Student: Which surface of the target does this antibody Fv cover? The target is PurS, a phosphoribosylformylglycinamidine synthase subunit from Thermotogae.

Target sequence: MKIYRFEALITLKNGILDPQGAATQKVLKRLNYKIDNVRFGKLITFDLEAENEEDAKKIAEEITYNSLINPVLENYELKLLETRELEK

Starting design: VH: QVQLQQPGAELVRPGASVKLSCKASGYSFTPYSINWFKQRPDQGLEWIGRIFPLYDETHYNQKFKDKAILTVDRSSSTAYMQLSSLTSEDSAVYYCTRLEYINGGGRYFDYWGQGTSVTVSS VL: DVVMTQTPLSLPVSLGDQASISCRSSQTYLYGNAGIDVHWYLQKPGQSPKLLIYKNSNRASGVPDRFSGSGSGTDFTLKISRVEAEDLGVYFCSQDLQDPLTFGGGTKLEIK

This is the structural model for those sequences.
Amino acid sequence: MKIYRFEALITLKNGILDPQGAATQKVLKRLNYKIDNVRFGKLITFDLEAENEEDAKKIAEEITYNSLINPVLENYELKLLETRELEK
Amino acid sequence: QVQLQQPGAELVRPGASVKLSCKASGYSFTPYSINWFKQRPDQGLEWIGRIFPLYDETHYNQKFKDKAILTVDRSSSTAYMQLSSLTSEDSAVYYCTRLEYINGGGRYFDYWGQGTSVTVSS
Amino acid sequence: DVVMTQTPLSLPVSLGDQASISCRSSQTYLYGNAGIDVHWYLQKPGQSPKLLIYKNSNRASGVPDRFSGSGSGTDFTLKISRVEAEDLGVYFCSQDLQDPLTFGGGTKLEIK
Repeated sequence: MKIYRFEALITLKNGILDPQGAATQKVLKRLNYKIDNVRFGKLITFDLEAENEEDAKKIAEEITYNSLINPVLENYELKLLETRELEK
Repeated sequence: QVQLQQPGAELVRPGASVKLSCKASGYSFTPYSINWFKQRPDQGLEWIGRIFPLYDETHYNQKFKDKAILTVDRSSSTAYMQLSSLTSEDSAVYYCTRLEYINGGGRYFDYWGQGTSVTVSS
Repeated sequence: DVVMTQTPLSLPVSLGDQASISCRSSQTYLYGNAGIDVHWYLQKPGQSPKLLIYKNSNRASGVPDRFSGSGSGTDFTLKISRVEAEDLGVYFCSQDLQDPLTFGGGTKLEIK
């Protein structure tokens, strides 16, 4: 058993309205910035225990898809950041 | 090599129950969701539900909520589906499958059992 | 539930022909104009289904390039540029937009 740290980068699917992005873009344009296509996302990090890296990736996929995103509206990209030994 | 092994056939009487098995080998069992499908002749596939073996977490198609119960035995790497109150409508081939995620947000079924043909007859 | 409607139900072909199979979903999401993702499976006689195309247009490992997928919104197409004997069987489209997961009724590709 080891500890695996993951990063889930969560973004809206193409074509999904992003009210926060639109509102932010409107404010920035009103301030005369030359900006466009403002989109918001989330970055979630978590640690999990697993027997090995391949198992850890599968568990992270399960957690992310079923609990961290709305899979209707959002995409994700998982990245393994760190591996460390379980203390004890 | 990943394998999901199912018995080939089950003959059962109306009103009875049957417990279908799906024995997994060639991979780490608990972190992969097992999904079950029903296929009647000349018809498409119907999703029954899934179980995540690590936590015994289940999700059912509402159509099958009162028909099917999904369980696992982690020590034998075997998934089970119990079908109850059988009628002729339950005669079908039943598949177990392993769910795989596409990084970026998709789901597909990479390995399938050979299917169990359930025949409900009087 | 998202209903997936395939046409045709049966597609007789000669070897070497181009084949085209259509799949239409009953809905897309109403929050923006995001399309759905559709996957395609082939079930050869006596076998379990196998993945051909995922996320509309991506070929699964080992799938020949004569298979191509396209589509957007609610309308999706699988094309086979030159049908070979090993391509015969039933083709299913599927959606993974939401539970319950649903498949089209199938298209049987068969010899004339």

Tutor: It covers a helical face rich in charged residues, plus neighboring loops. Every structure and outcome here is computed, not measured. Numbering runs sequentially along each chain, and heavy or light marks the binder's residues. Each variant is compared with the parent, the best design so far.

Student: Heavy R50 grazes target N66, and light Y31 skims the target's I16 loop. Would heavy R50A with light Y31M strengthen the grip?

Tutor: No, the predicted grip weakens. No reliable pose emerges, so contacts cannot explain why.

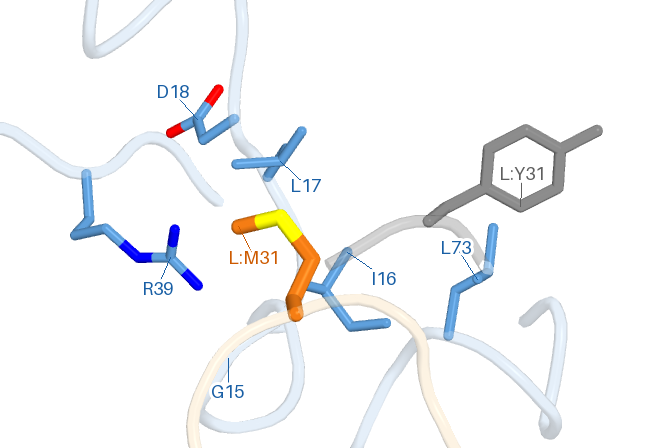
Light Y31M is overlaid on the parent's pose near target G15, I16 and L17, with the old side chain gray, the new orange and target residues blue. Dashes in these pictures mark polar contacts in a single prediction; the description keeps to bonds found in a majority of the models.

Student: Heavy F52 rests on target E62, and light Y29 on target V72. Would heavy F52N with light Y29L disrupt binding?

Tutor: Yes, predicted binding suffers, and the placement becomes uncertain. Losing either aromatic ring may remove useful packing.

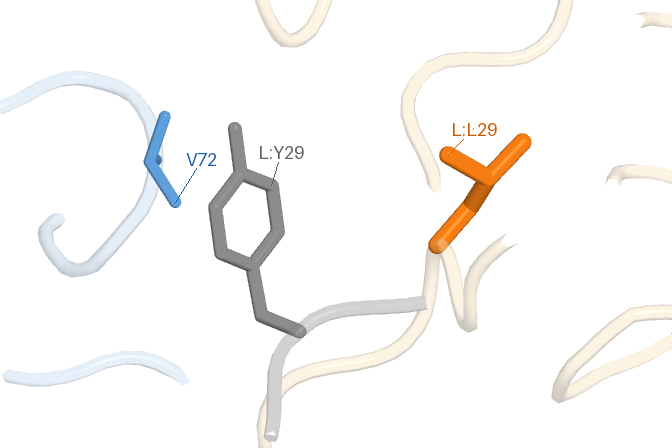
Light Y29L is overlaid on the parent's pose beside target V72.

Student: Heavy P31 touches target D55, K58 and I59, and light A34 touches target G15 and I16. Could heavy P31A with light A34G cost some grip?

Tutor: No, the modelled grip stays about the same, and the parent stays. Alanine keeps target D55, while glycine only brushes target N14. Heavy F52 gains target I59, perhaps compensating.

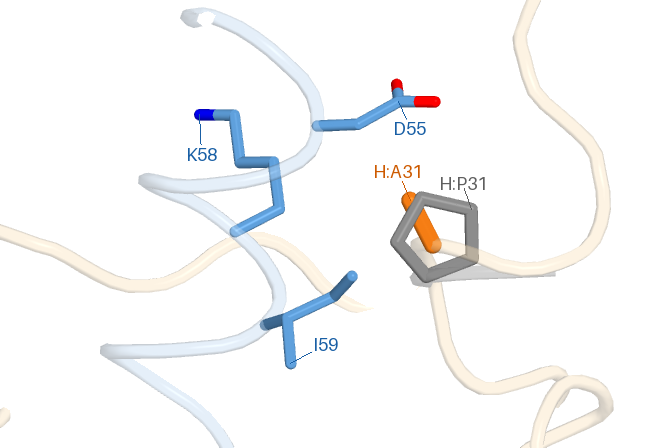
Heavy P31A is shown with target D55, K58 and I59.

Student: Heavy N103 hydrogen-bonds to target L78's backbone, and light A34 meets target G15 and I16. Does heavy N103S with light A34V leave binding intact?

Tutor: Yes, and predicted binding improves, making this the parent. Serine has no steady contact, but valine lies against target K13 and I16. Its larger nonpolar surface may outweigh the lost bond, though neither mutation is isolated.

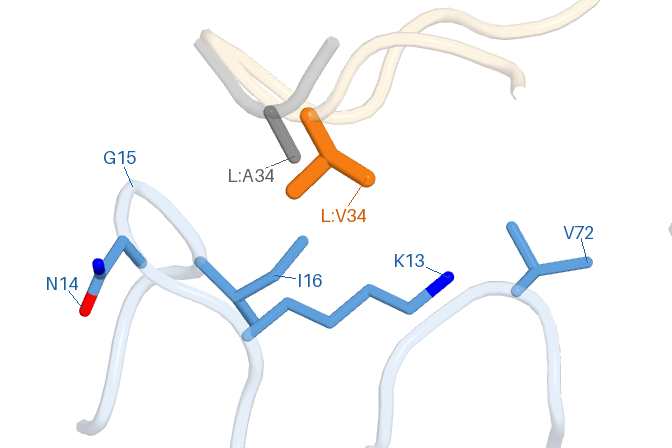
Light A34V is shown with target K13, G15 and I16.

Student: Heavy P31 touches target D55, and heavy F52 touches target E62. Should I worry that heavy P31A with F52Y might wreck binding?

Tutor: Yes, binding is predicted to worsen greatly, with no dependable pose. Since P31A is tolerated in an earlier pairing, suspicion falls on tyrosine's added hydroxyl.

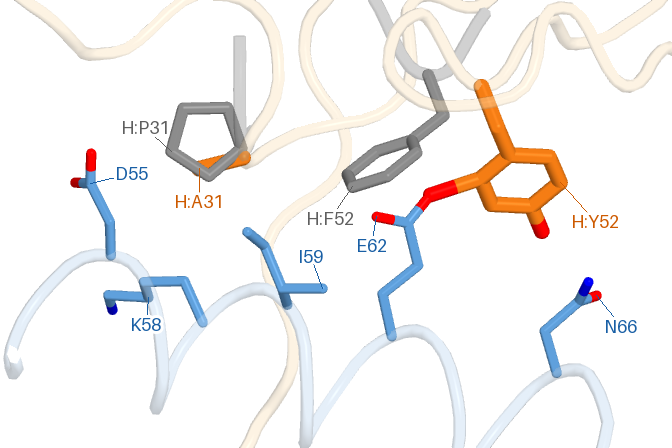
Heavy P31A and F52Y are shown with target D55, I59 and E62.

Student: Heavy Y101 lies across target E61, E62 and Y65, hydrogen-bonding to E62 and N66. Heavy R107 bonds to target Y65, and light L97 touches target V72. Is heavy Y101F and R107N with light L97E a downgrade?

Tutor: Yes, a large predicted downgrade, without a trustworthy pose. Phenylalanine lacks the bonding hydroxyl, asparagine has less reach, and glutamate brings charge to a nonpolar patch. Any could contribute.

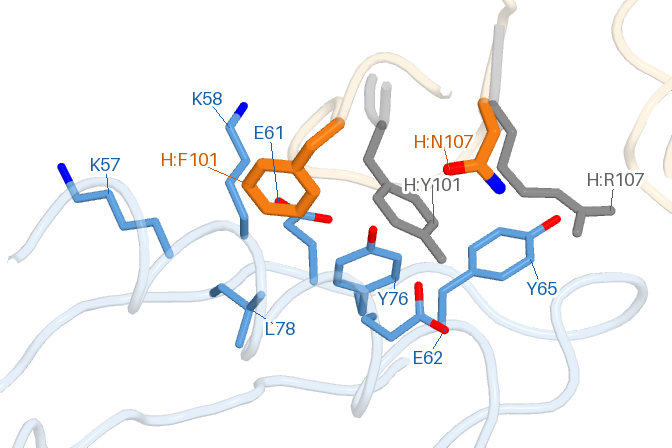
Heavy Y101F and R107N are overlaid on the parent's pose near target E61, E62 and Y65.

Student: Heavy F109 has no steady target contact, and light D96 makes a backbone hydrogen bond with target Y65. Would heavy F109L with light D96F strengthen the grip?

Tutor: Yes, predicted binding strengthens, and both carry forward. Heavy L109 still lacks steady contact, and light F96 only grazes target Y65. That tyrosine gains a backbone bond with light L97 and loses its bond to heavy R107. The benefit may be indirect, through loop positioning.

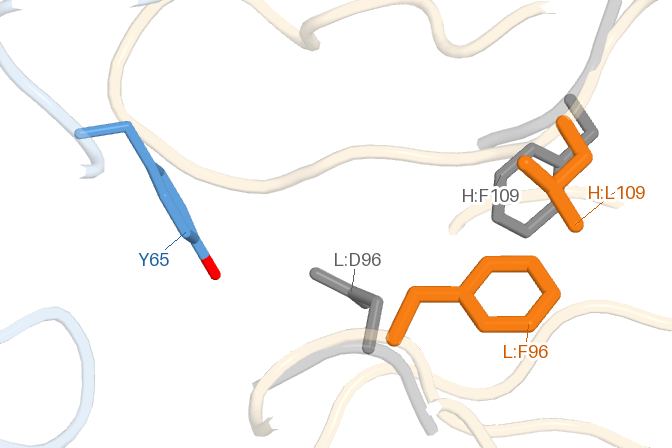
Light D96F and heavy F109L are shown with target Y65.

Student: Heavy Y101 bonds to target E62 and N66, while light L97 covers target P71 and V72. Would heavy Y101W with light L97N disrupt binding?

Tutor: Yes, severely, in the prediction. Tryptophan keeps the packing but loses those bonds, while asparagine keeps the backbone bond to target Y65 but loses the packing. New bonds elsewhere, to target K58 and E61, apparently cannot compensate.

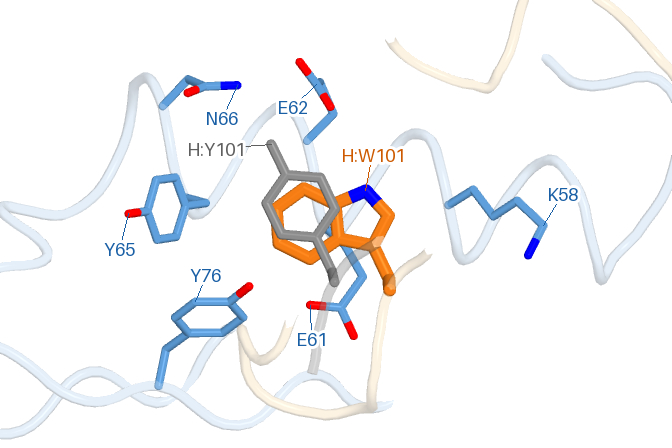
Heavy Y101W is shown with target E61, E62, Y65 and N66.

Student: Heavy P31 touches target D55, while heavy S103 and G105 brush target E61 and Y76 respectively. Could heavy P31F, S103D and G105L cost some grip?

Tutor: Yes, the computed grip loosens sharply, and the pose is unresolved. Added bulk might crowd the interface, or aspartate might repel target E61.

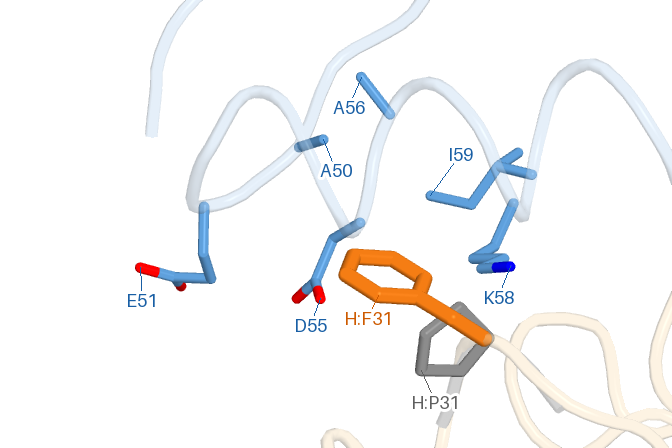
Heavy P31F is overlaid on the parent's pose near target D55, K58 and I59.

Student: Heavy P31 meets target D55, heavy L54 meets target I59, and heavy E57 sits near the similarly charged target E62. Do heavy P31A, L54M and E57N leave binding intact?

Tutor: Yes, and predicted binding improves, so this becomes the parent. Alanine contacts target D55 and K58, methionine keeps I59, and asparagine skims E62. Heavy H59 gains target N66, while heavy S33 loses a bond to target E62. Relieved charge repulsion is plausible, but the mutations share the credit.

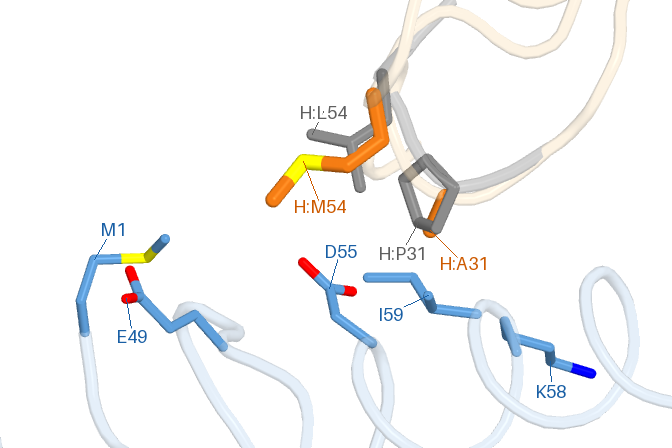
Heavy P31A and L54M are shown with target D55, K58 and I59.

Student: Heavy F52 covers target I59 and E62, and heavy S103 grazes target E61. I'm worried heavy F52K with S103N might wreck binding. Should I be?

Tutor: Yes, expected binding is far worse, with no credible placement. The starting design accommodates heavy N103, so replacing the ring with lysine is the likelier cause.

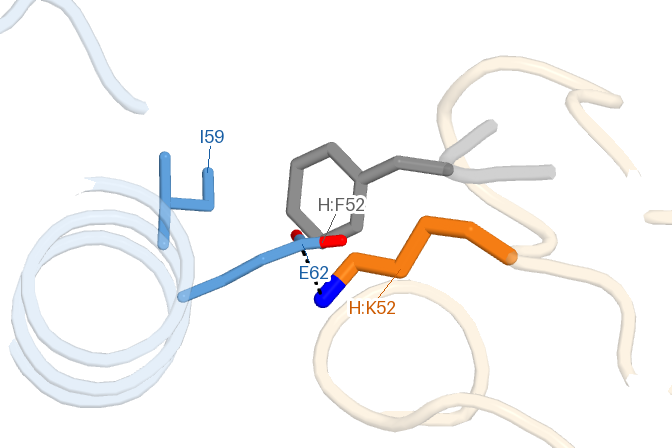
Heavy F52K is shown with target I59 and E62.

Student: Target K58 rests against heavy Y32 and forms a salt bridge with heavy E100. Light G32 brushes target G15. Should heavy Y32V and E100V with light G32V count as a downgrade?

Tutor: Yes, a steep predicted one, with the pose uncertain. Valines supply neither a ring nor a countercharge for target K58, which may explain it, though the light mutation could also matter.

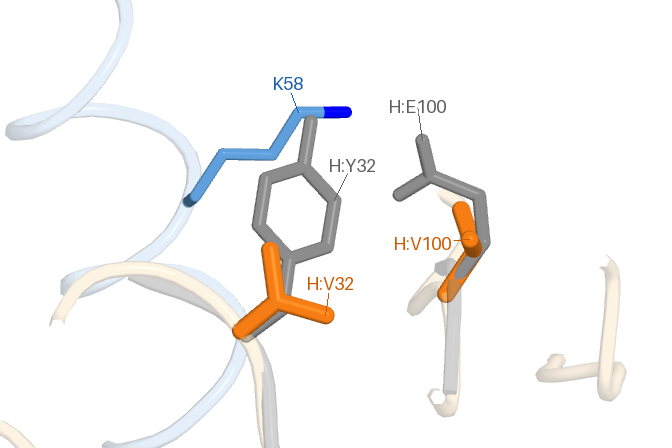
Heavy Y32V and E100V are overlaid on the parent's pose beside target K58.

Student: Heavy S28 hydrogen-bonds to target D55, light V34 contacts target K13 and I16, and light F96 skims target Y65. Would heavy S28T with light V34G and F96V strengthen the grip?

Tutor: No, the modelled grip weakens greatly. Threonine touches target D55 without bonding, glycine has no steady contact, and light V96 still skims target Y65. Light Y31 also loses target I16, and heavy H59 loses target N66. These losses probably outweigh new packing by light L30 and N33.

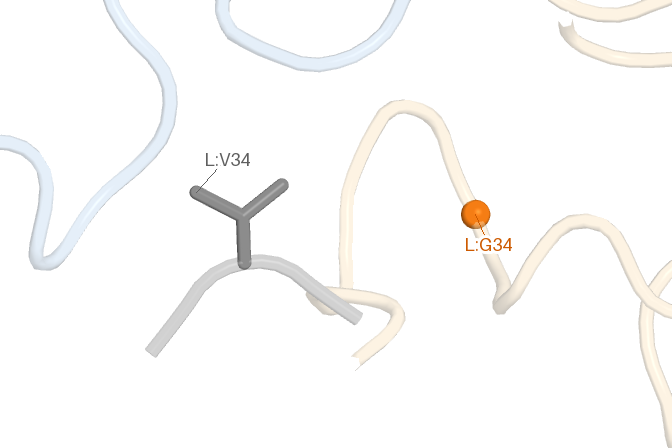
Light V34G is shown with the parent overlaid on the variant's pose and no target residue close enough to draw.

Student: Heavy Y55 touches target I59, light V34 target K13 and I16, and light L97 target P71 and V72. Would heavy Y55L with light V34G and L97S disrupt binding?

Tutor: Yes, predicted binding falls sharply. Leucine and glycine make no lasting contact, and serine retains only the backbone bond to target Y65. The smaller side chains probably leave too much nonpolar surface uncovered.

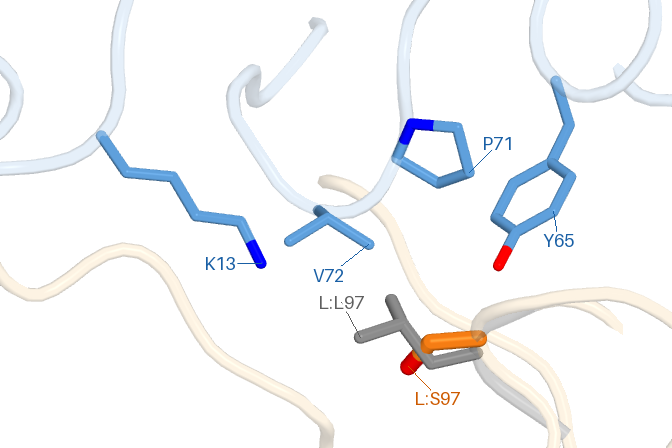
Light L97S is shown with target Y65, P71 and V72.

Student: Heavy S33 grazes target E62, and heavy F52 covers target I59 and E62. Could heavy S33H with F52Y cost some grip?

Tutor: Yes, the predicted grip loosens greatly. Histidine bonds to target E62, but tyrosine keeps only E62, and target N66 loses its contacts with heavy R50 and H59. The added bulk may displace these neighbors.

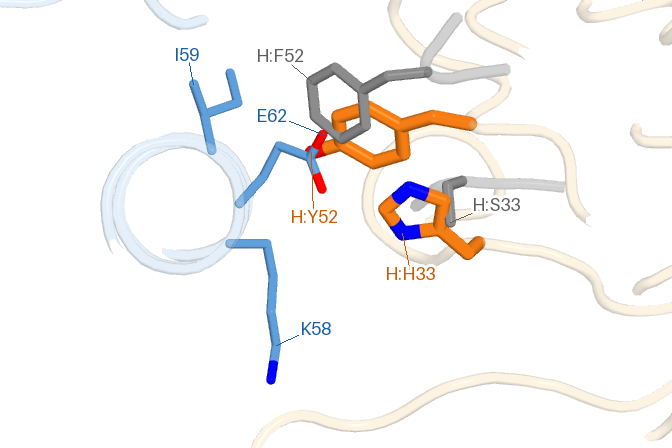
Heavy F52Y and S33H are shown with target K58, I59 and E62.

Student: With heavy F52 on target I59 and E62, and heavy H59 against target N66, does heavy F52K with H59N leave binding intact?

Tutor: No, computed binding is badly impaired. Lysine touches target E62 without a salt bridge and loses I59, while asparagine makes no steady contact. Heavy R50 and Y101 lose hydrogen bonding too, though heavy R107 gains some. An opposite charge seems a poor substitute for the ring's packing.

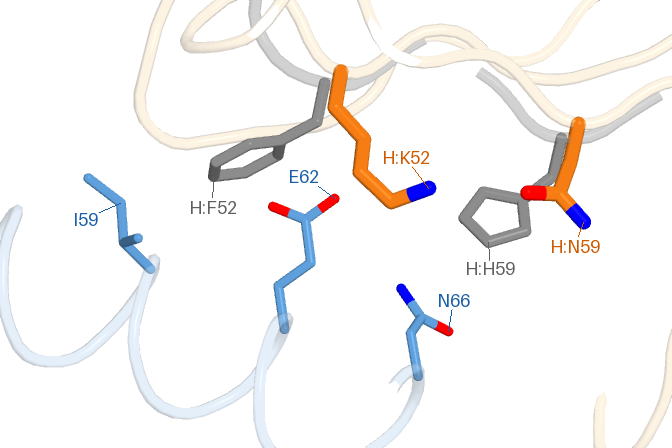
Heavy F52K and H59N are shown with target I59, E62 and N66.

Student: Light Y31 rests on target I16, and light G32 brushes target G15. Should I worry about light Y31F with G32N?

Tutor: No, predicted binding hardly changes, and the parent stays. Phenylalanine loses steady contact, but asparagine meets target G15 and I16 and bonds to G15's backbone, possibly an even trade.

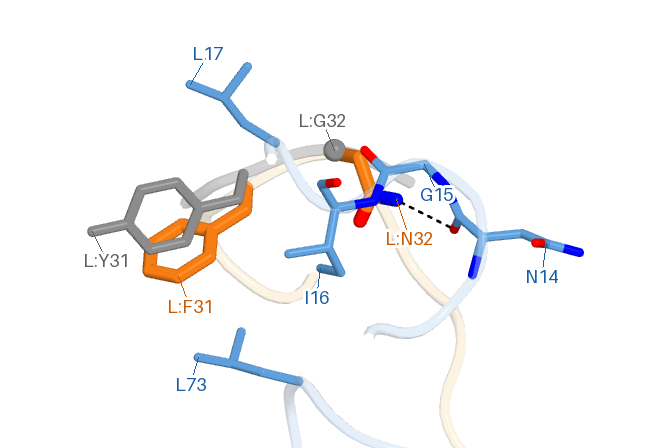
Light Y31F and G32N are shown with target G15 and I16.

Student: Heavy Y101 spans target E61, E62 and Y65, and heavy G106 skims that same Y65. Is heavy Y101E with G106T a downgrade?

Tutor: Yes, a large predicted downgrade. Glutamate finds hydrogen bonds with target K58 and Y76, but loses those to E62 and N66. It also sits near the acidic target E61 and E62, so repulsion probably contributes.

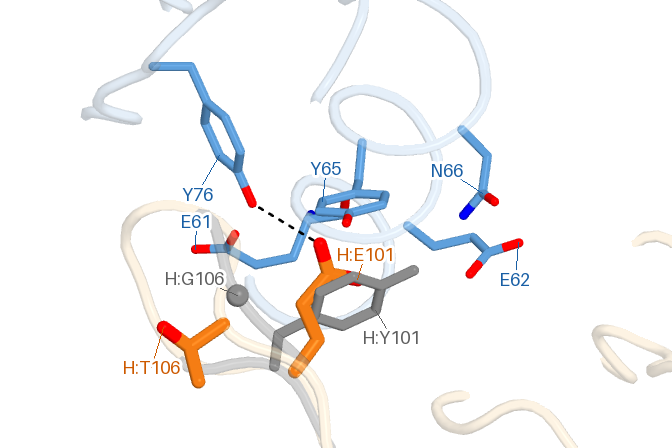
Heavy Y101E and G106T are shown with target E61, E62, Y65 and Y76.

Student: Which design is best overall?

Tutor: The one carrying heavy P31A, L54M, E57N, N103S and F109L with light A34V and D96F. Its predicted binding is far better than the start's, and its interface is modelled with confidence.

Final design: VH: QVQLQQPGAELVRPGASVKLSCKASGYSFTAYSINWFKQRPDQGLEWIGRIFPMYDNTHYNQKFKDKAILTVDRSSSTAYMQLSSLTSEDSAVYYCTRLEYISGGGRYLDYWGQGTSVTVSS VL: DVVMTQTPLSLPVSLGDQASISCRSSQTYLYGNVGIDVHWYLQKPGQSPKLLIYKNSNRASGVPDRFSGSGSGTDFTLKISRVEAEDLGVYFCSQFLQDPLTFGGGTKLEIK

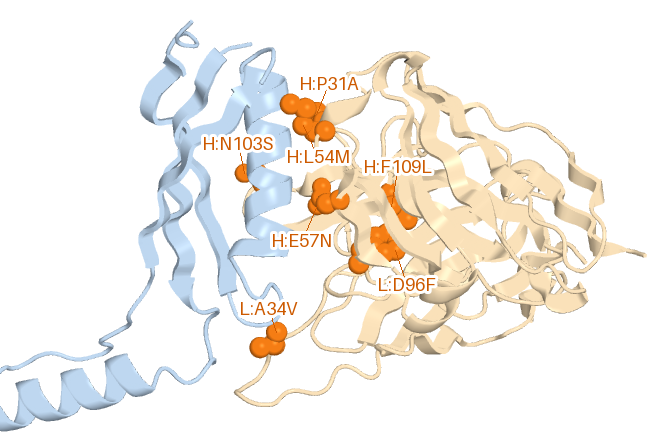
The whole final complex shows the target in pale blue, the binder in pale orange and side chains differing from the start as orange spheres.

Student: What does this target want from a binder?

Tutor: Along the helix, the predictions favor heavy Y101, whose ring packs while it hydrogen-bonds to target E62 and N66. They favor aromatic or nonpolar cover for target I59 from heavy F52, M54 and Y55, and an acid and a ring, heavy E100 and Y32, beside target K58. Small heavy S28 and A31 meet target D55, polar heavy R50 and H59 meet target N66, and a neutral residue seems preferable at heavy 57. On the loops, they favor hydrophobic light V34 against target K13 and I16, and light L97 against target P71 and V72.

Because the mutations come in groups, individual preferences remain inferences. Still, the predictions argue against replacing heavy F52 or Y101, even with similar aromatics, against polar residues at light 97, and against adding acids near target E61 and E62.